# Designing an antibody against carbon monoxide dehydrogenase

The target is bacterial carbon monoxide dehydrogenase, possibly a single domain of it: MLQLSGEVELTHPPDQVWTSLADPAFLAQCLPQLESVQQDAAGRLMCRVRPGLSFVKGTLKVTLDLRDQQPPDSIRICIHSKGIGASASVETAVALSPCVAGTQLNWTAEVTQLGGLLKPIGHSLISAAAQKVIAEGWATFKERLP

The starting antibody Fv, numbered sequentially along each chain: VH: EVQLVESGGGLVKPGGSLKLSCTASGFTFSKFFMSWVRQTPEKRLEWVAFISNDGSQSYYPDTVKGRFTISRDNAENTLYLQMSSLKSEDTAIYYCARGDIFSIDYWGLGTTLTVSS VL: DIQMTQSPSSLSASLGGRVTITCKASQDISLYLAWYQHKPGKGPRLLIHYANFRPPGIPSRFSGSGSGRDYSFSISNLEPEDVATYYCLQIKDEYSFGAGTKLELK

Predicted starting complex, target first:
Amino acid sequence: MLQLSGEVELTHPPDQVWTSLADPAFLAQCLPQLESVQQDAAGRLMCRVRPGLSFVKGTLKVTLDLRDQQPPDSIRICIHSKGIGASASVETAVALSPCVAGTQLNWTAEVTQLGGLLKPIGHSLISAAAQKVIAEGWATFKERLP
Amino acid sequence: EVQLVESGGGLVKPGGSLKLSCTASGFTFSKFFMSWVRQTPEKRLEWVAFISNDGSQSYYPDTVKGRFTISRDNAENTLYLQMSSLKSEDTAIYYCARGDIFSIDYWGLGTTLTVSS
Amino acid sequence: DIQMTQSPSSLSASLGGRVTITCKASQDISLYLAWYQHKPGKGPRLLIHYANFRPPGIPSRFSGSGSGRDYSFSISNLEPEDVATYYCLQIKDEYSFGAGTKLELK
Repeated sequence: MLQLSGEVELTHPPDQVWTSLADPAFLAQCLPQLESVQQDAAGRLMCRVRPGLSFVKGTLKVTLDLRDQQPPDSIRICIHSKGIGASASVETAVALSPCVAGTQLNWTAEVTQLGGLLKPIGHSLISAAAQKVIAEGWATFKERLP
Repeated sequence: EVQLVESGGGLVKPGGSLKLSCTASGFTFSKFFMSWVRQTPEKRLEWVAFISNDGSQSYYPDTVKGRFTISRDNAENTLYLQMSSLKSEDTAIYYCARGDIFSIDYWGLGTTLTVSS
Repeated sequence: DIQMTQSPSSLSASLGGRVTITCKASQDISLYLAWYQHKPGKGPRLLIHYANFRPPGIPSRFSGSGSGRDYSFSISNLEPEDVATYYCLQIKDEYSFGAGTKLELK
């Protein structure tokens, strides 16, 4: 369906980046305007966020599920969001590799499902907006690294 | 073919009330945000009400808050604007407007409200 | 709320020419900016959304650009049907329209 990708250069070594990347609570803090976090019995995080979607000021319920962890090299992050008359599912694959400055983070994201309000929106427009949101999330991740 | 047809405009004295309707066809009404936007005699466009696709959220600018109420009936593909305590500055052409998170993408032809003594 | 300053208020230009209209937001609107054409007796027509995307059916002579607070809209190869009033709209936080730009030929 929709596929997006990007990269981030980090000054921390891969082991230190991994500690934050594999921490669901740390990842939740990189969500826009996080209001609450709960963890379910399966270890998934259920978050409420105010994503700053254009006009609508409501909240989304966001589920974060960390899968396929291969420390310190790769992880898959599955995101399901619902609210404001819309839904979306995104699967993000993240790979870390060493580089001269510290760590190269490569991410790819696939939008696996769009529902409600989002379904009739054209692919190129949704992709441009999603790229910006995801890139901003990784910029926050970089800023928050200890 | 997307159609938005407004009705219910007219002449009202200050302090009066009026209800506008908009009938939608040619698209899945329940998947879109809806708004009312007015054009003043000075040719300014002013947003006056917003309602989310499922009707769960409504927003208004301060100029009409407490006087105007937007509602929708998704089963009948109809949008409403209930207006009360009308003032002369409410005189305008009122457009039914369909939107999403990126734009208002289709507008009706408008219905005219005149508020004068 | 977010205020939009649109310039100029009116334009006169020749057939086949090019015009540019600008809108400045009072704060960052993160590309949530659309451009509309409005003719008397009709509803506004969406030309550009998300700053520079044309919806299907909009001719390529209409274009948009900008980021942050500063946005521009251009019409190239002007045609008689382009005589209209043009408005920007921000949708980052509620809706705010620019004051409009009236385009006339000659």

All structures and binding outcomes here are computational predictions, not measurements.

## 1. Heavy-chain G99Q + light-chain Y50T

Heavy-chain Gly99 grazes target Leu117, while light-chain Tyr50 rests on the target's helical Leu125, Ala128 and Ala129. The pair is predicted to diminish binding sharply, leaving no reliable pose. Threonine may cover too little of the helix, or glutamine may crowd a tight spot. The starting antibody remains the working design.

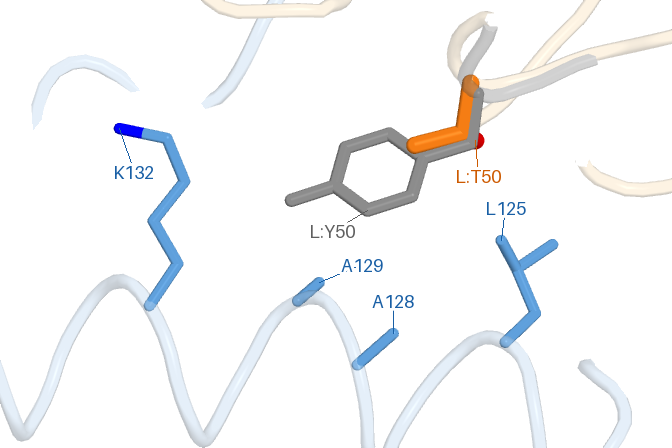
Light-chain Y50T beside target Leu125, Ala128, Ala129 and Lys132, with the old side chain gray, the new one orange and target residues blue. Dashes in these pictures mark polar contacts in a single prediction; a bond that most other predictions lack is treated as absent in the text.

## 2. Heavy-chain I101V + light-chain Y95G

Heavy-chain Ile101 lightly touches target Leu117, Leu118 and Ile121, and light-chain Tyr95 packs against target Phe55. The modelled interface deteriorates badly, and the antibody cannot be placed with confidence. Both substitutions remove hydrophobic surface, and glycine may also loosen its loop. Neither is kept.

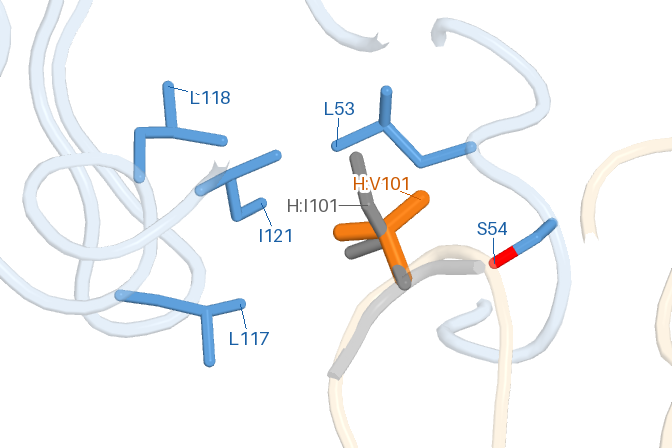
Heavy-chain I101V near target Leu117, Leu118 and Ile121.

## 3. Heavy-chain F50L + light-chain Y95A

Heavy-chain Phe50 and light-chain Tyr95 both contact Phe55, on a target loop. Replacing them is predicted to destabilize the complex severely. No dependable pose emerges, plausibly because Phe55 loses two aromatic partners at once, and both rings stay.

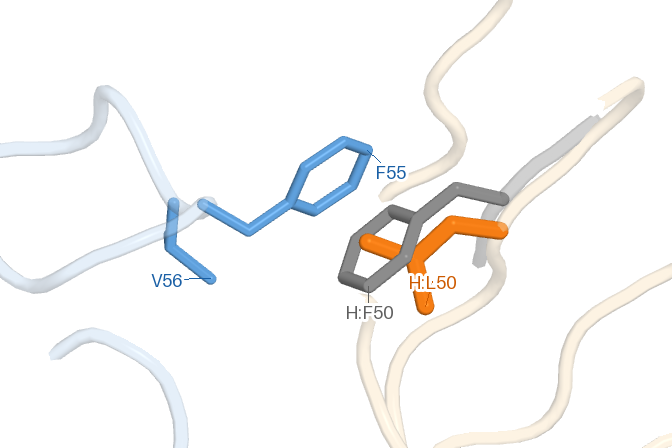
Heavy-chain F50L beside target Phe55 and Val56.

## 4. Heavy-chain F33A + light-chain D93S

Heavy-chain Phe33 leans on target Leu117, while light-chain Asp93 sits at the edge of target Ser54 and Lys57. Predicted binding falls steeply, with no trustworthy arrangement of the chains. Uncovering the leucine could be responsible, as could removing a negative charge near the lysine. The pair is dropped.

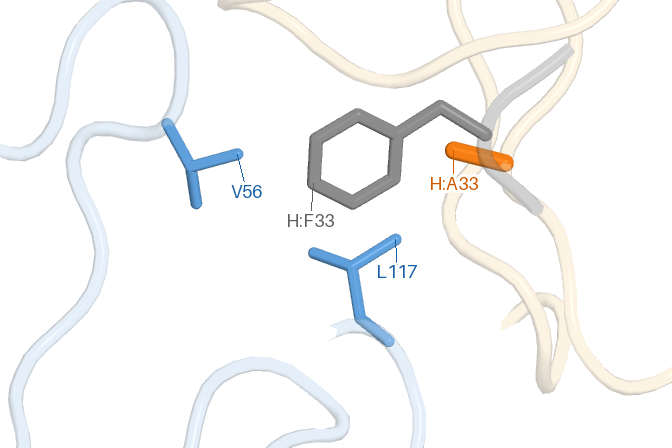
Heavy-chain F33A near target Val56 and Leu117.

## 5. Light-chain Y95I

Here light-chain Tyr95, a partner of target Phe55, changes alone. The modelled interface deteriorates drastically and the pose becomes uncertain. Hydrophobicity is apparently not enough, and branched isoleucine may fit poorly where a flat ring lay. Tyrosine stays.

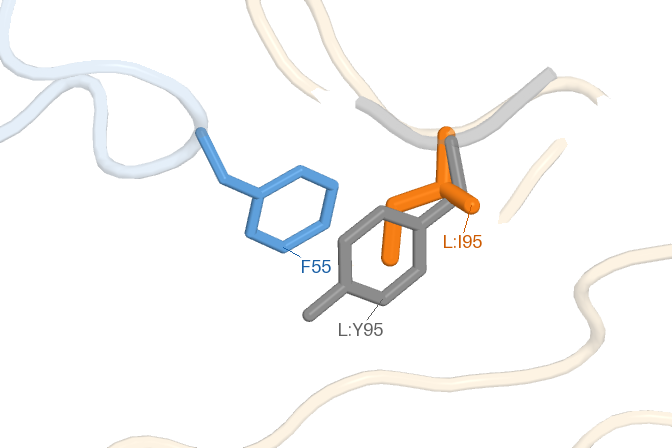
Light-chain Y95I beside target Phe55.

## 6. Light-chain F53Y + Y95W

Light-chain Phe53 lies on target Ser124, Leu125 and Ala128, and light-chain Tyr95 meets target Phe55. Although both positions remain aromatic, the pair is predicted to diminish binding greatly and is discarded.

There is no credible pose to inspect, and the added hydroxyl at 53 could contribute. Still, every design replacing Tyr95, whether with something smaller or larger, has fared badly, which suggests a need for tyrosine's particular shape.

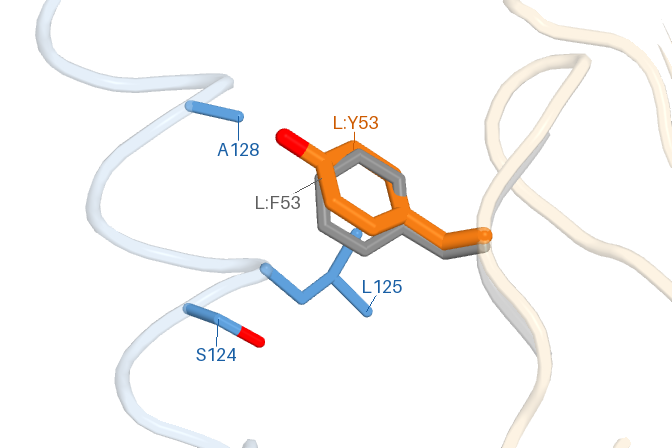
Light-chain F53Y beside target Ser124, Leu125 and Ala128.

## 7. Heavy-chain Q57E + light-chain S30N

Heavy-chain Gln57 skims target Lys57, Gly58 and Ile84, and light-chain Ser30 only just reaches target Lys132. Together, the substitutions are predicted to boost binding, and this becomes the working design.

Heavy-chain Glu57 hydrogen-bonds to the backbone of target Lys57 and Gly58, and light-chain Asn30 hydrogen-bonds to target Lys132. Heavy-chain Trp47, meanwhile, loses contact with target Phe55. Turning glancing contacts into hydrogen bonds probably helps, though neither substitution can be credited alone.

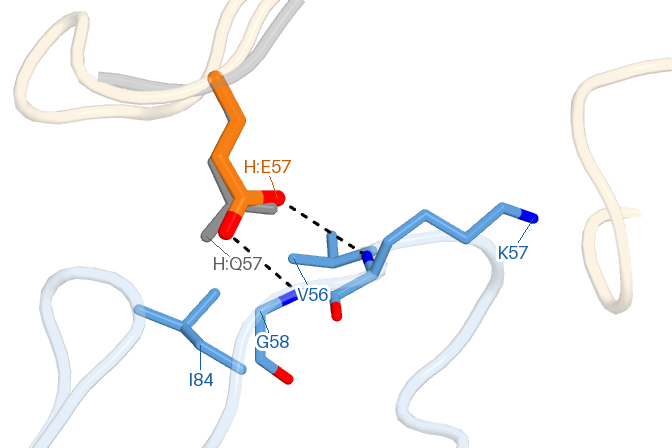
Heavy-chain Q57E near target Lys57, Gly58 and Ile84.

## 8. Light-chain Y32R + F53M

In the working design, light-chain Tyr32 packs against target Ser54, and light-chain Phe53 covers target Ser124, Leu125 and Ala128. This pair is predicted to destabilize the complex and is not adopted.

Methionine retains the same three partners, while arginine contacts target Leu53. Light-chain Ile91 and Lys92 gain backbone hydrogen bonds with target Ser54, and heavy-chain Trp47 regains target Phe55. However, heavy-chain Phe33 loses target Val56, and heavy-chain Asn53 loses its packing and hydrogen bond with target Gly85. Those losses, or the greater flexibility of the new side chains, may outweigh the gains.

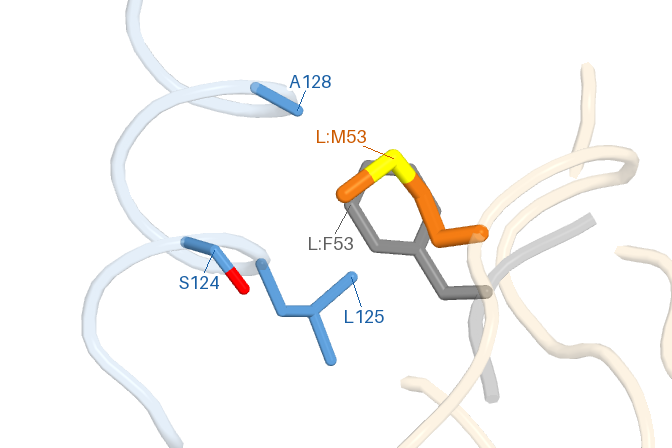
Light-chain F53M beside target Ser124, Leu125 and Ala128.

## 9. Heavy-chain E57D + light-chain F53H

Heavy-chain Glu57 bonds to the backbone of target Lys57 and Gly58, while light-chain Phe53 sits against the helix around target Leu125. The modelled interface deteriorates markedly, leaving the pose in doubt. Aspartate may be too short to reach the backbone, and histidine may be too polar for the helix face. Both are set aside.

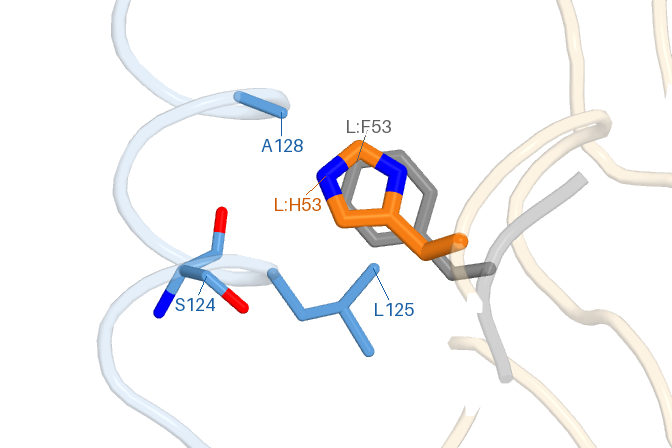
Light-chain F53H beside target Ser124, Leu125 and Ala128.

## 10. Heavy-chain Y59F + light-chain D93N

Heavy-chain Tyr59 packs against target Phe55 and Lys57 and hydrogen-bonds to the lysine's backbone. Light-chain Asp93 forms a salt bridge with the same lysine. Predicted binding drops dramatically, no convincing pose is found, and the pair is rejected. Shapes are largely preserved, so the likely cost is removing a hydroxyl and a charge that both engage target Lys57.

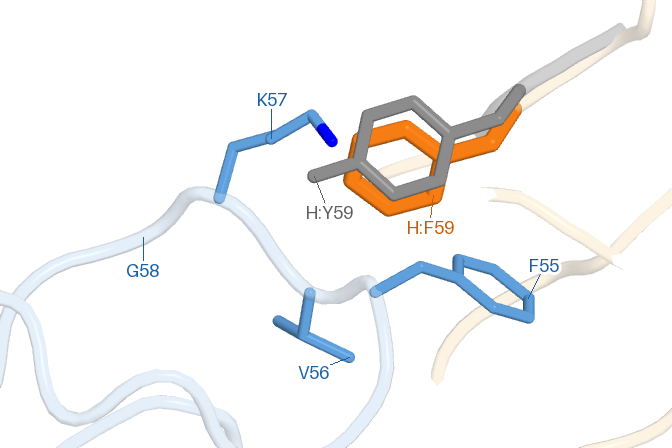
Heavy-chain Y59F near target Phe55, Lys57 and Gly58.

## 11. Heavy-chain D100V

Heavy-chain Asp100 packs against target Ile121. Valine is predicted to destabilize the complex severely, with no reliable pose remaining. The contacts do not explain this, since valine would seem to suit an isoleucine neighbor. Aspartate may help shape the CDR-H3 loop, and it is retained.

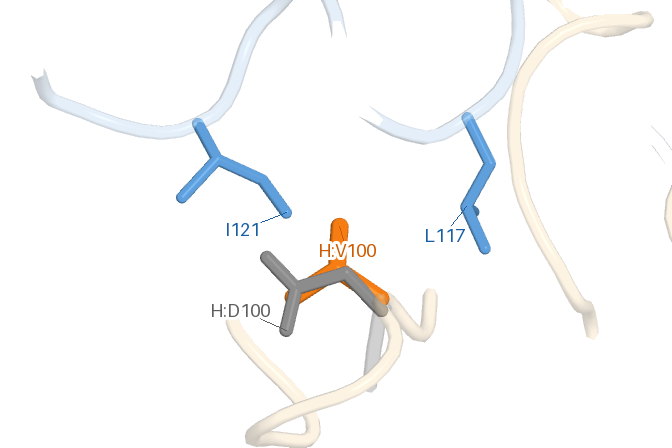
Heavy-chain D100V near target Leu117 and Ile121.

## 12. Heavy-chain I101R + light-chain Y32D

Heavy-chain Ile101 now nestles against target Leu53 and Ile121, and light-chain Tyr32 touches target Ser54. The pair is predicted to diminish binding heavily, and the antibody has no settled placement. Putting charges into this largely nonpolar region is probably costly. The working design is unchanged.

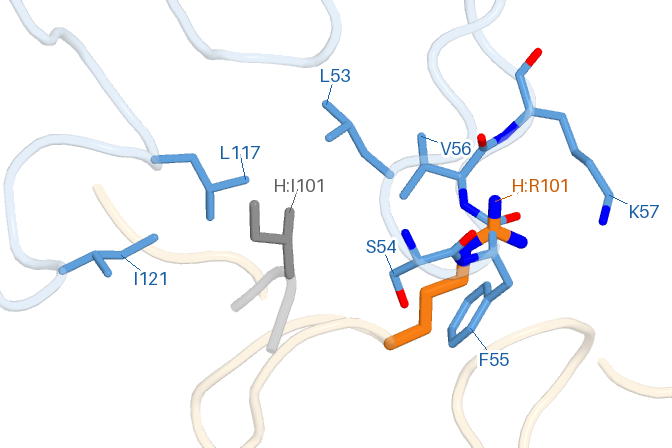
Heavy-chain I101R near target Leu53, Leu117 and Ile121.

## 13. Heavy-chain F50E + D100L

Heavy-chain Phe50 contacts target Phe55 and Val56, while heavy-chain Asp100 meets target Ile121. The modelled interface deteriorates profoundly and yields no dependable pose. Glutamate brings charge to a hydrophobic contact, and leucine, like valine earlier, may remove structural support that aspartate supplies. Neither carries forward.

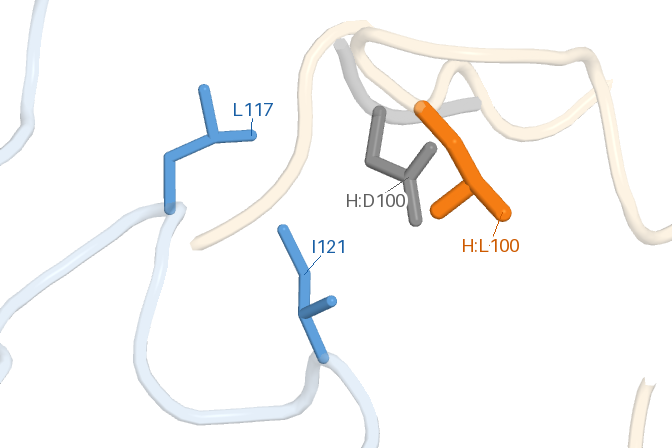
Heavy-chain D100L near target Leu117 and Ile121.

## 14. Heavy-chain K31I

Heavy-chain Lys31, in CDR-H1, rests against Gly116 and Pro120 on a target loop. With isoleucine here, the modelled interface improves, and this becomes the working design.

Ile31 keeps only the Pro120 contact, and a compact nonpolar side chain plausibly suits that ring better than a flexible, charged one. Other heavy-chain contacts shift too. Trp47 regains target Phe55, Asp100 picks up target Leu117, and Phe33 loses target Val56. Asn53 gains a hydrogen bond to the backbone of target Ile84 but stops packing against target Gly85 and Leu117. The benefit may therefore extend beyond the substituted site.

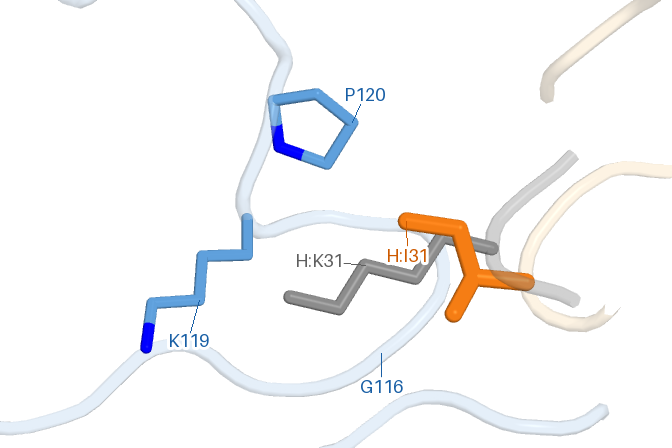
Heavy-chain K31I near target Gly116, Lys119 and Pro120.

## 15. Light-chain I91L

Light-chain Ile91 makes a backbone-to-backbone hydrogen bond with target Ser54. Leucine leaves predicted binding essentially unchanged. It only brushes target Leu53 and Ser54, and the hydrogen bond no longer appears, suggesting that this bond is not decisive. Isoleucine stays.

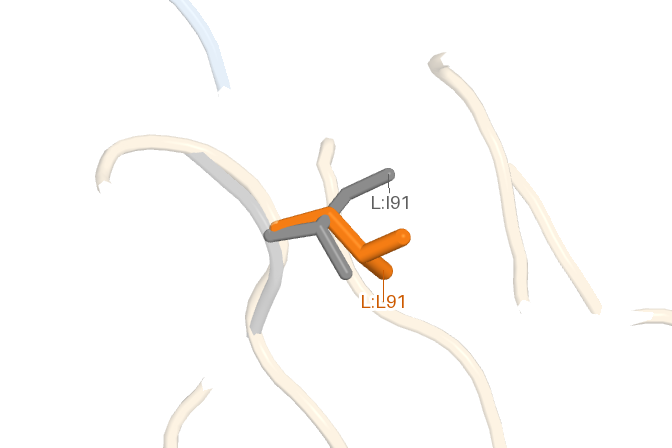
Light-chain I91L, with no target residue close enough to be drawn.

## The final design

Design 14 is the best overall, combining heavy-chain K31I + Q57E with light-chain S30N. Its modelled interface is confident and greatly improved over the start.

Its sequence is: VH: EVQLVESGGGLVKPGGSLKLSCTASGFTFSIFFMSWVRQTPEKRLEWVAFISNDGSESYYPDTVKGRFTISRDNAENTLYLQMSSLKSEDTAIYYCARGDIFSIDYWGLGTTLTVSS VL: DIQMTQSPSSLSASLGGRVTITCKASQDINLYLAWYQHKPGKGPRLLIHYANFRPPGIPSRFSGSGSGRDYSFSISNLEPEDVATYYCLQIKDEYSFGAGTKLELK

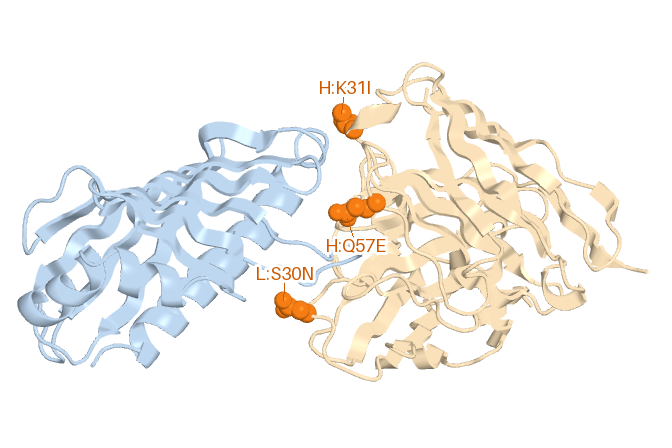
The final complex, with the target pale blue, the antibody pale orange and side chains that differ from the start as orange spheres.

## What this target wants

The predictions favor aromatic packing around target Phe55, supplied by heavy-chain Trp47, Phe50 and Tyr59 and light-chain Tyr95. The evidence is clearest for Tyr95, where isoleucine alone is very damaging in the model. On the target helix, they favor keeping heavy-chain Phe102 and light-chain Tyr50 and Phe53 around Leu125, though Phe102 was never varied and the other two changed only in pairs.

The target's Leu117, Leu118 and Pro120 suit nonpolar partners: heavy-chain Phe33, Ile101, Phe32 and Ile31. Heavy-chain Asp100 is the exception, preferred over valine despite its hydrophobic neighbors.

The target's lysines suit polar partners, with light-chain Asp93 and Glu94 forming salt bridges to Lys57 and light-chain Asn30 hydrogen-bonding to Lys132. Heavy-chain Glu57 arrived with Asn30, but its backbone bonds are not evident in the final model, so its role is less certain.

Overall, the predictions favor refining lightly engaged positions. They argue against shrinking the aromatic contacts, adding charge to the hydrophobic patches, or stripping polar groups from around target Lys57.